# Changes to a minibinder against Pseudomonas L-asparaginase 2

The target is L-asparaginase 2 from Pseudomonas, possibly a single domain of it.

Target sequence: MTLPLPSRTSHKVALLEASLSADALLVEQLVRLGYEGLVIAGFGAGHLSELWAEVLQPIAAKIPVIVGSRTGAGSTAFNTYGFKGGEIDLTRKGLHMSGFLCPRKARLLLWLLIGCGQQSRLKNFLRDLSVGG

Starting binder: MRRRRAVSASDSPAAEAALAFLIGLAADDDDDIEVVLDDDEDDDDNGRRSVLAVRARRDDDGRPVLDLELRVLP

Structure prediction before any mutation:
Amino acid sequence: MTLPLPSRTSHKVALLEASLSADALLVEQLVRLGYEGLVIAGFGAGHLSELWAEVLQPIAAKIPVIVGSRTGAGSTAFNTYGFKGGEIDLTRKGLHMSGFLCPRKARLLLWLLIGCGQQSRLKNFLRDLSVGG
Amino acid sequence: MRRRRAVSASDSPAAEAALAFLIGLAADDDDDIEVVLDDDEDDDDNGRRSVLAVRARRDDDGRPVLDLELRVLP
């Protein structure tokens, strides 16, 4: 897969590990501090608590948000779980599932895409890299 | 090609710095340079490792581009 050369390399993309606690309030502060993308390392196959999913929904309208598995192993679930905080619910809320990319690789992908103004292609990159992986 | 170079980075800050360096070189140089992002998390991939490879090259019109590939290692 090919990108134009990024014109920006000083922008910020955060990576946070999801917890059962209310760390979700930190996400609002990252947006206020000018972070332009966010990756959440979720539970299991990329699941979040209902609290995390609800907090992240309005954030996803402001900056791209990717959810991956905190274990880093395998793929996030794909079209499998419909409960609140599962991948179907997260996708409906405007979040992106990282697929085969671990959260650290997903963060760097998002960072590159934002740097070249190609973040609208994020869904295509996550799909195509996951299939290639 | 004797101009190909590979850089390996194992954590996100080092990987970001390596990518920023690659981008700066690719703007002015036609060297075939690659950054390989090899995280320790790959140990959890059912015994398989994967890396994200980012390679700077020129396209057919001479424009600098980045090629991205997820490589599964043996």
């Amino acid at each position: 897969m090919t990108l134009p050369l990024p014109s920006r390399t000083s922008h910020k993309v955060a990576l946070l590990e999801a917890s059962l606690s209310a760390d979700a309030l930190l996400v609002e502060q990252l947006v206020r501090l000018g972070y332009e993308g966010l990756v959440i390392a979720g539970f299991g196959a990329g699941h979040l608590s209902e609290l995390w999913a609800e907090v992240l929904q309005p954030i996803a309208a402001k900056i791209p948000v990717i959810v991956g598995s905190r274990t880093g192993a395998g793929s996030t679930a794909f079209n499998t779980y419909g409960f609140k905080g599962g991948e179907i619910d997260l996708t409906r809320k405007g979040l992106h599932m990282s697929g085969f990319l671990c959260p650290r690789k997903a963060r760097l992908l998002l960072w590159l895409l934002i740097g070249c103004g190609q973040q609208s292609r994020l869904k295509n990159f996550l799909r195509d890299l996951s299939v290639g992986g | 090609m004797r101009r190909r170079r590979a850089v390996s980075a194992s954590d996100s800050p080092a990987a970001e710095a390596a990518l920023a360096f690659l981008i700066g070189l690719a703007a002015d140089d036609d060297d075939d340079i690659e950054v390989v992002l090899d995280d320790d998390e790959d140990d959890d991939d059912n015994g398989r490792r994967s890396v994200l490879a980012v390679r700077a090259r020129r396209d057919d019109d001479g424009r600098p581009v980045l090629d991205l590939e997820l490589r599964v290692l043996p």

All structures and outcomes here are computed predictions, and none comes from an experiment.

## 1. Leu70Gln

Leu70, in the binder's last strand, packs against the target's Phe100, Leu101 and Lys105. The change to glutamine is predicted to be harmless, and the starting design remains the running best. Gln70 only grazes these residues, while binder Ser50 gains a hydrogen bond to Lys105. Leucine's hydrophobic packing here appears dispensable.

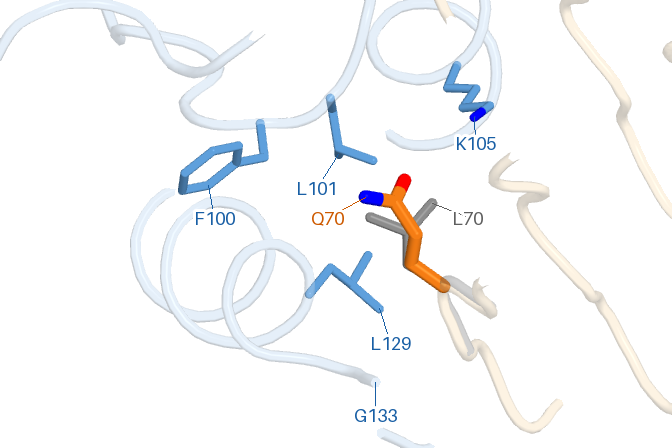
Leu70Gln near target Phe100, Leu101 and Lys105, with the old side chain in gray, the new one in orange and target residues in blue. In every panel, a dashed line is a polar contact in that particular model; the text counts only contacts that most of the models share.

## 2. Glu41Asp and Leu70Gln

Glu41, in the binder's second helix, packs on target Arg104 and forms a salt bridge with it. Its change comes with the same replacement of Leu70. The mutant ranks about level with the running best, which stays. Gln70 packs on target Phe100, and the shorter Asp41 has no lasting contact. Losing this bridge seems tolerable, perhaps because binder Asp39 also pairs with Arg104.

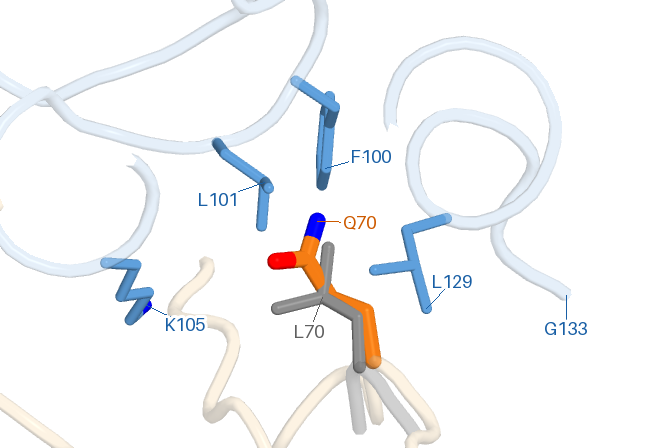
Leu70Gln beside target Phe100, Leu101, Lys105 and Leu129.

## 3. Leu19Met, Leu66Ala and Leu68Phe

Leu19, in the binder's first helix, packs on target Trp111 and Leu112. In the last strand, Leu66 and Leu68 make backbone hydrogen bonds to target Leu3 and Met1. Leu66 also packs on target Leu5 and Pro6, and Leu68 on Leu3 and Phe125.

The modelled interface deteriorates sharply, and the mutant is dropped. No reliable pose emerges, so new contacts cannot be read. Reshaping these leucines together may disrupt the hydrophobic center of the interface.

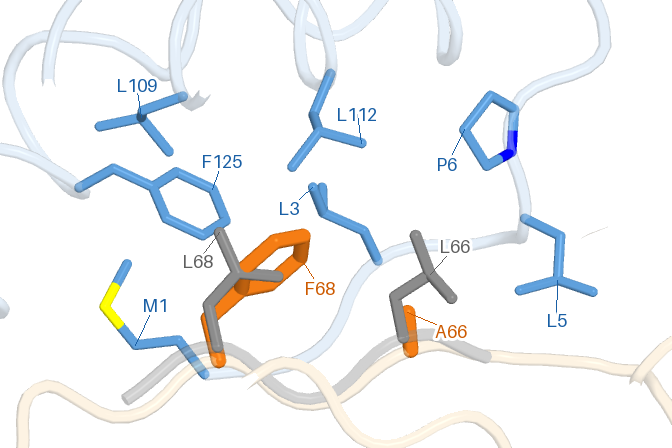
Leu68Phe and Leu66Ala among target Met1, Leu3, Leu5, Pro6 and Phe125.

## 4. Glu41Arg and Leu68Phe

Binder Glu41 pairs with target Arg104, and binder Leu68 rests on target Leu3 and Phe125. Changing both is computed to be unfavorable, so neither is kept. Phe68 retains its backbone bond and extends its packing to target Met1, Leu109 and Leu112, while Arg41 puts a positive charge beside Arg104. Repulsion is a plausible cause, though the larger ring may also fit poorly.

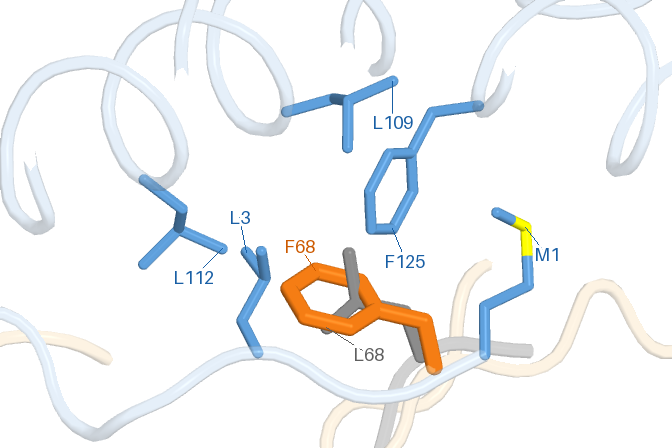
Leu68Phe with target Met1, Leu3, Leu109, Leu112 and Phe125.

## 5. Ala26Leu

Ala26, in the binder's first helix, packs on target Leu5. With leucine here the mutant ranks worse and is set aside. Despite its size, Leu26 only brushes Leu5, which suggests that a small side chain lets the helix settle more closely against it.

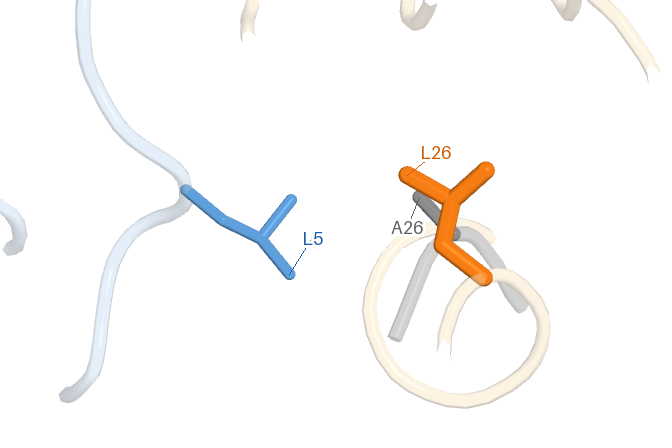
Ala26Leu next to target Leu5.

## 6. Ile23Val and Leu66Val

Ile23, in the binder's first helix, packs on target Leu5, Pro6 and Thr9, and binder Leu66 shares Leu5 and Pro6. Shortening both is predicted to be harmful, and the running best stands. Val23 loses Thr9, and Val66 loses Pro6 while keeping its backbone bond. The valines probably underfill this patch, although their effects cannot be separated.

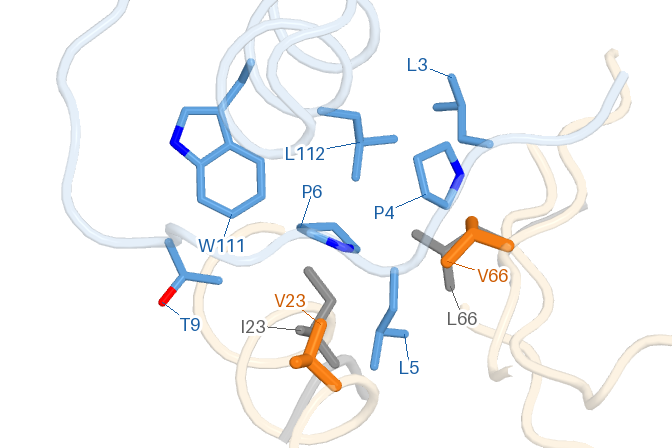
Leu66Val and Ile23Val around target Leu3, Leu5, Pro6 and Thr9.

## 7. Ile23Met and Asp44Tyr

Binder Ile23 covers target Leu5, Pro6 and Thr9, while Asp44, in the binder's second helix, touches target Ala73. The modelled interface deteriorates, and both changes are discarded. Met23 loses Leu5, Tyr44 finds no stable partner, and binder Ala20 leaves Thr9. Flexible methionine may fill the site less well than branched isoleucine, but the tyrosine could also be responsible.

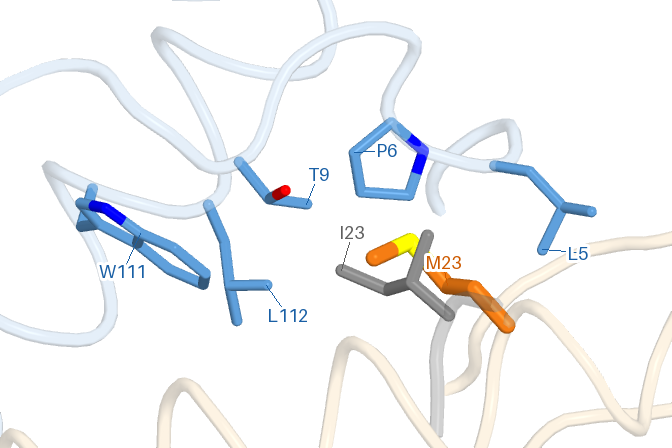
Ile23Met near target Leu5, Pro6 and Thr9.

## 8. Asp45Arg and Arg71Phe

Neither Asp45, in a binder loop, nor Arg71, in the last strand, has a persistent contact with the target. The mutant ranks better and becomes the running best, with both changes carried forward. The new side chains make no lasting contact either, and binder Leu70 and Val72 lose target Phe100 and Gly133, respectively. The contacts do not explain the gain.

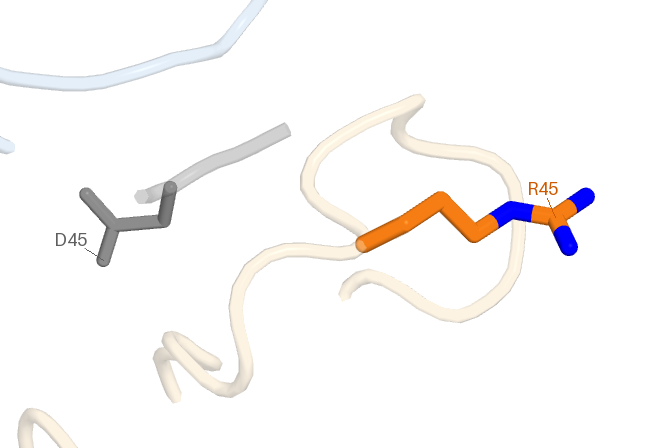
Asp45Arg, with the old binder laid onto the new pose and no target residue close enough to draw.

## 9. Leu70Gln

In the new running best, binder Leu70 packs on target Leu101 and Leu129. This time glutamine is computed to be favorable, and it is kept. Gln70 touches its surroundings only lightly, but binder Asp39 gains packing on target Arg104, Asp42 a salt bridge with Lys105, and Leu52 packing on Leu129. The benefit may come from the binder settling differently. Since this change was neutral in the starting design, its value seems to depend on the surrounding sequence.

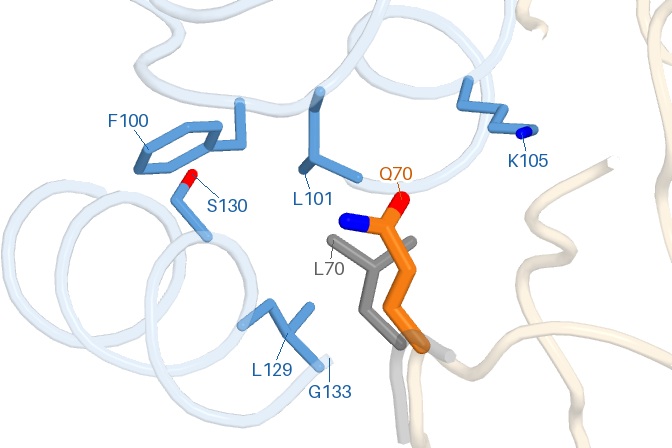
Leu70Gln with target Phe100, Leu101, Lys105, Leu129 and Ser130.

## 10. Ser10Thr and Val72Ala

Ser10, in the loop before the binder's first helix, grazes target Arg104, and Val72, in the last strand, has no regular partner. The pair is predicted to be harmful and is not kept. Thr10 packs on Arg104, and Ala72 skims target Val131 and Gly132. Meanwhile binder Ala9, Ser12 and Asp39 lose contacts with target Arg104, Arg107 and Cys102, respectively. Threonine may displace its neighbors, or alanine may weaken the strand.

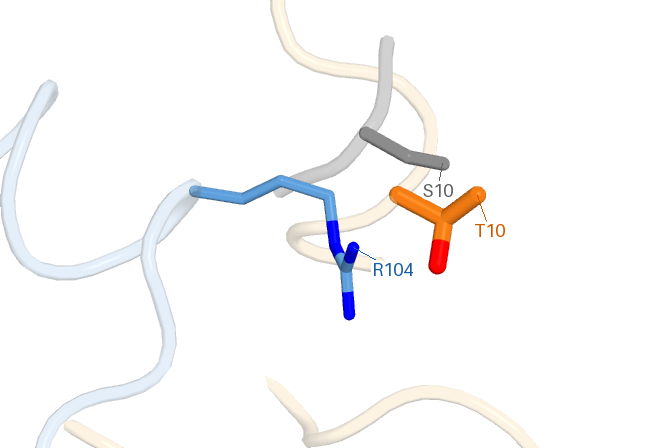
Ser10Thr beside target Arg104.

## 11. Ser12Val, Asp31Val and Asp38Ile

Ser12, early in the binder's first helix, hydrogen-bonds to target Arg107. Binder Asp31 lies in a loop with no steady partner, and Asp38, in the second strand, brushes target Lys105. The modelled interface improves, and the running best takes all three changes.

Val12 packs on target Arg104 and Arg107, whose long aliphatic stems can accommodate a small hydrophobic group. Binder Leu19 gains target Leu108, and Ile23 gains Trp111. Val31 still makes no lasting contact, and Ile38 only brushes Lys105. Closer seating of the helix is a likely reason, but no single change can be credited.

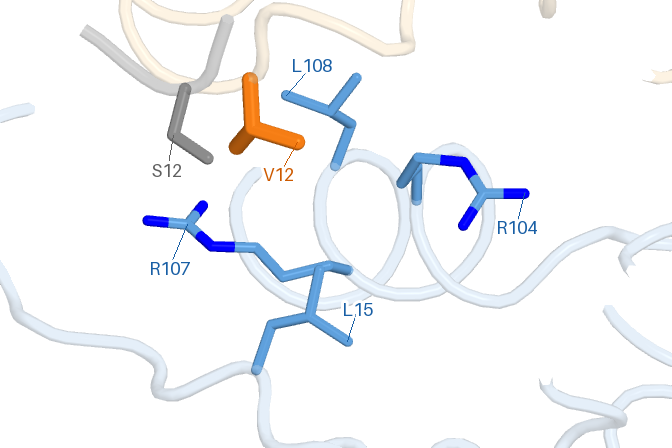
Ser12Val among target Leu15, Arg104, Arg107 and Leu108.

## 12. Leu66Phe and Gln70Leu

Binder Leu66 packs on target Leu5 and Pro6. Binder Gln70 now packs on target Leu129 and hydrogen-bonds to its backbone. The mutant ranks far worse, leaving the running best unchanged. Phe66 additionally reaches target Leu112, and Leu70 packs on Phe100, Leu101 and Leu129 but cannot make glutamine's hydrogen bond. Binder Val12, Leu19 and Ile23 all lose packing, so the bulky ring may be prying the first helix away.

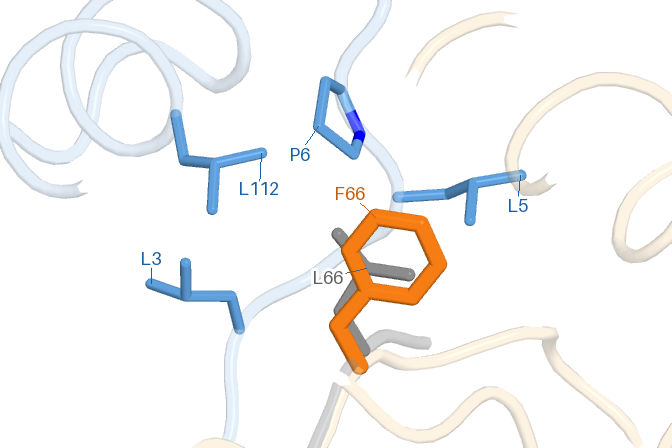
Leu66Phe with target Leu3, Leu5, Pro6 and Leu112.

## 13. Val65Ser, Leu66Gln and Gln70Met

Along the binder's last strand, Val65 packs on target Thr2, Leu66 pairs with the backbone of Leu3, and Gln70 bonds to Leu129. These changes are computed to be strongly unfavorable and are dropped. The pose shifts, none of the new residues holds a contact, and binder Ile33 pairs with target Leu3 instead. Polar side chains at 65 and 66 probably make this strand a poorer partner for the target's largely hydrophobic N-terminus.

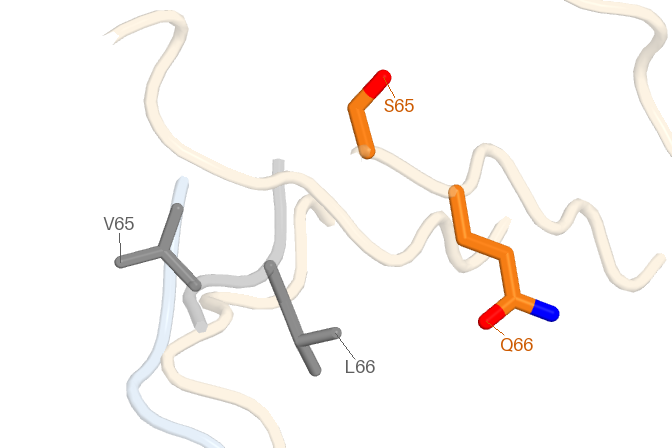
Leu66Gln and Val65Ser, with the old binder laid onto the new pose and no target residue near enough to draw.

## 14. Ala9Ile and Leu19Met

Ala9, in a binder loop, packs on target Lys105, and binder Leu19 spans target Leu108, Trp111 and Leu112. The mutant ranks worse, so the running best holds. Ile9 packs on target Arg104 and Leu108, partners that binder Val12 and Ala15 lose, and Met19 loses Trp111. Crowding by isoleucine and a looser methionine fit are both possible causes.

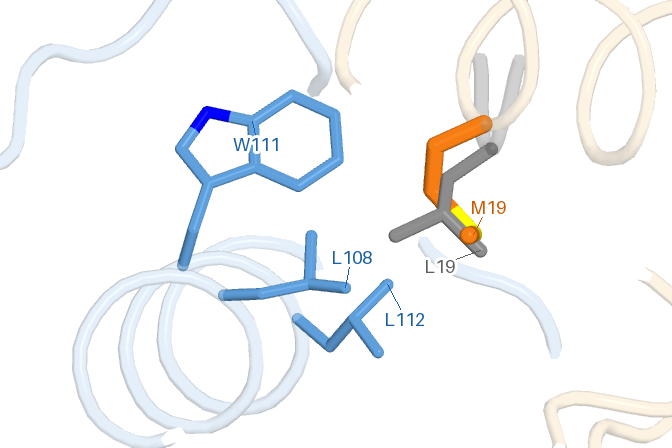
Leu19Met against target Leu108, Trp111 and Leu112.

## 15. Glu16Trp

Glu16, in the binder's first helix, forms a salt bridge with target Arg107 and both packs on and hydrogen-bonds to Trp111. Tryptophan is predicted to be very harmful and is not adopted. Trp16 packs on target Arg107, Leu108 and Trp111, but both polar interactions vanish, and binder Val12, Leu19 and Ala20 lose packing. This lone change suggests that added bulk cannot replace a well-placed carboxylate.

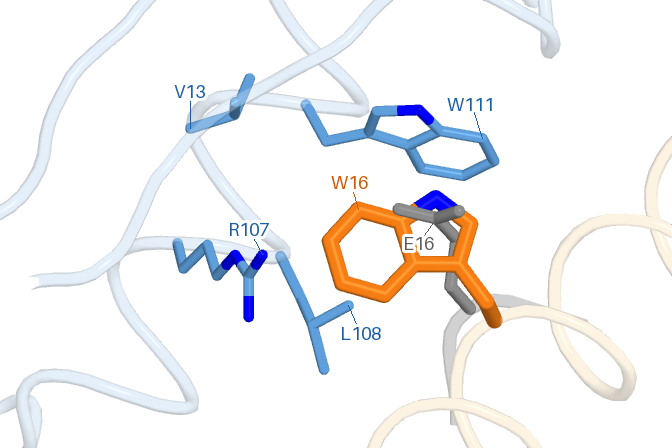
Glu16Trp near target Arg107, Leu108 and Trp111.

## 16. Leu37Ile, Leu52Tyr and Glu69Pro

These positions lie in the binder's strands: Leu37 packs on target Leu108, Leu52 packs on Lys105 and Leu129, and Glu69 grazes Leu129. The modelled interface deteriorates greatly, and none of the changes is kept. Ile37 and Pro69 retain the old contacts, but Tyr52 loses Leu129 and the first helix sheds packing. Proline lacks a backbone NH and may distort the last strand, while tyrosine may be too large.

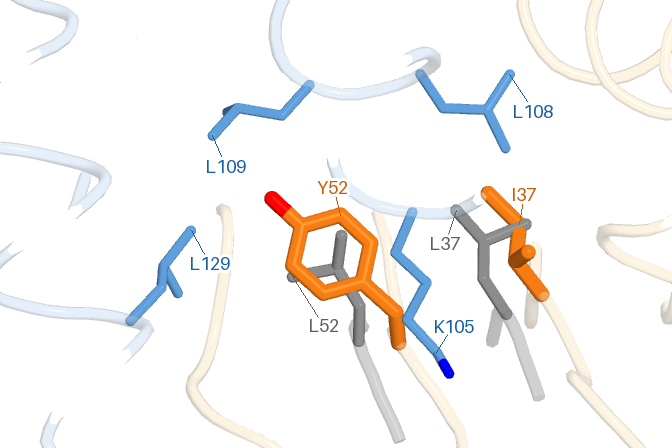
Leu52Tyr and Leu37Ile with target Lys105, Leu108, Leu109 and Leu129.

## What the predictions favor

Mutant 11 is the best overall, ranking far better than the start with a confidently predicted interface. It carries Ser12Val, Asp31Val, Asp38Ile, Asp45Arg, Leu70Gln and Arg71Phe.

Final binder: MRRRRAVSASDVPAAEAALAFLIGLAADDDVDIEVVLIDDEDDDRNGRRSVLAVRARRDDDGRPVLDLEQFVLP

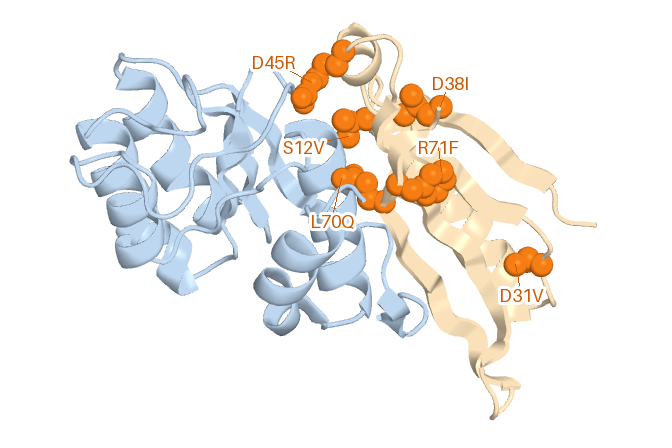
The final complex, with the target in pale blue, the binder in pale orange and side chains that differ from the start as orange spheres.

The predictions favor a binder strand that pairs with the target's N-terminus through the backbones of Pro64, Leu66 and Leu68, with leucine at 66 and 68 and valine at 65. At the strand's far end, Gln70 suits the backbone of target Leu129 in the later designs.

In the binder's first helix, they favor Leu19 against target Leu108, Trp111 and Leu112, Ile23 over Leu5, Pro6 and Thr9, and a small Ala26 beside Leu5. Binder Leu37 and Leu52 add packing on target Leu108 and Leu129.

The target's basic residues are met by acids: binder Glu16 at Arg107, Asp39 and the more dispensable Glu41 at Arg104, and Asp42 at Lys105. Binder Val12 fits along the arginine stems.

The predictions disfavor bulky residues at binder positions 16 and 26, each tested alone. Less certainly, because the changes came in groups, they argue against resizing the central hydrophobic side chains, placing polar residues at 65 and 66 or proline at 69, and setting a positive charge beside target Arg104.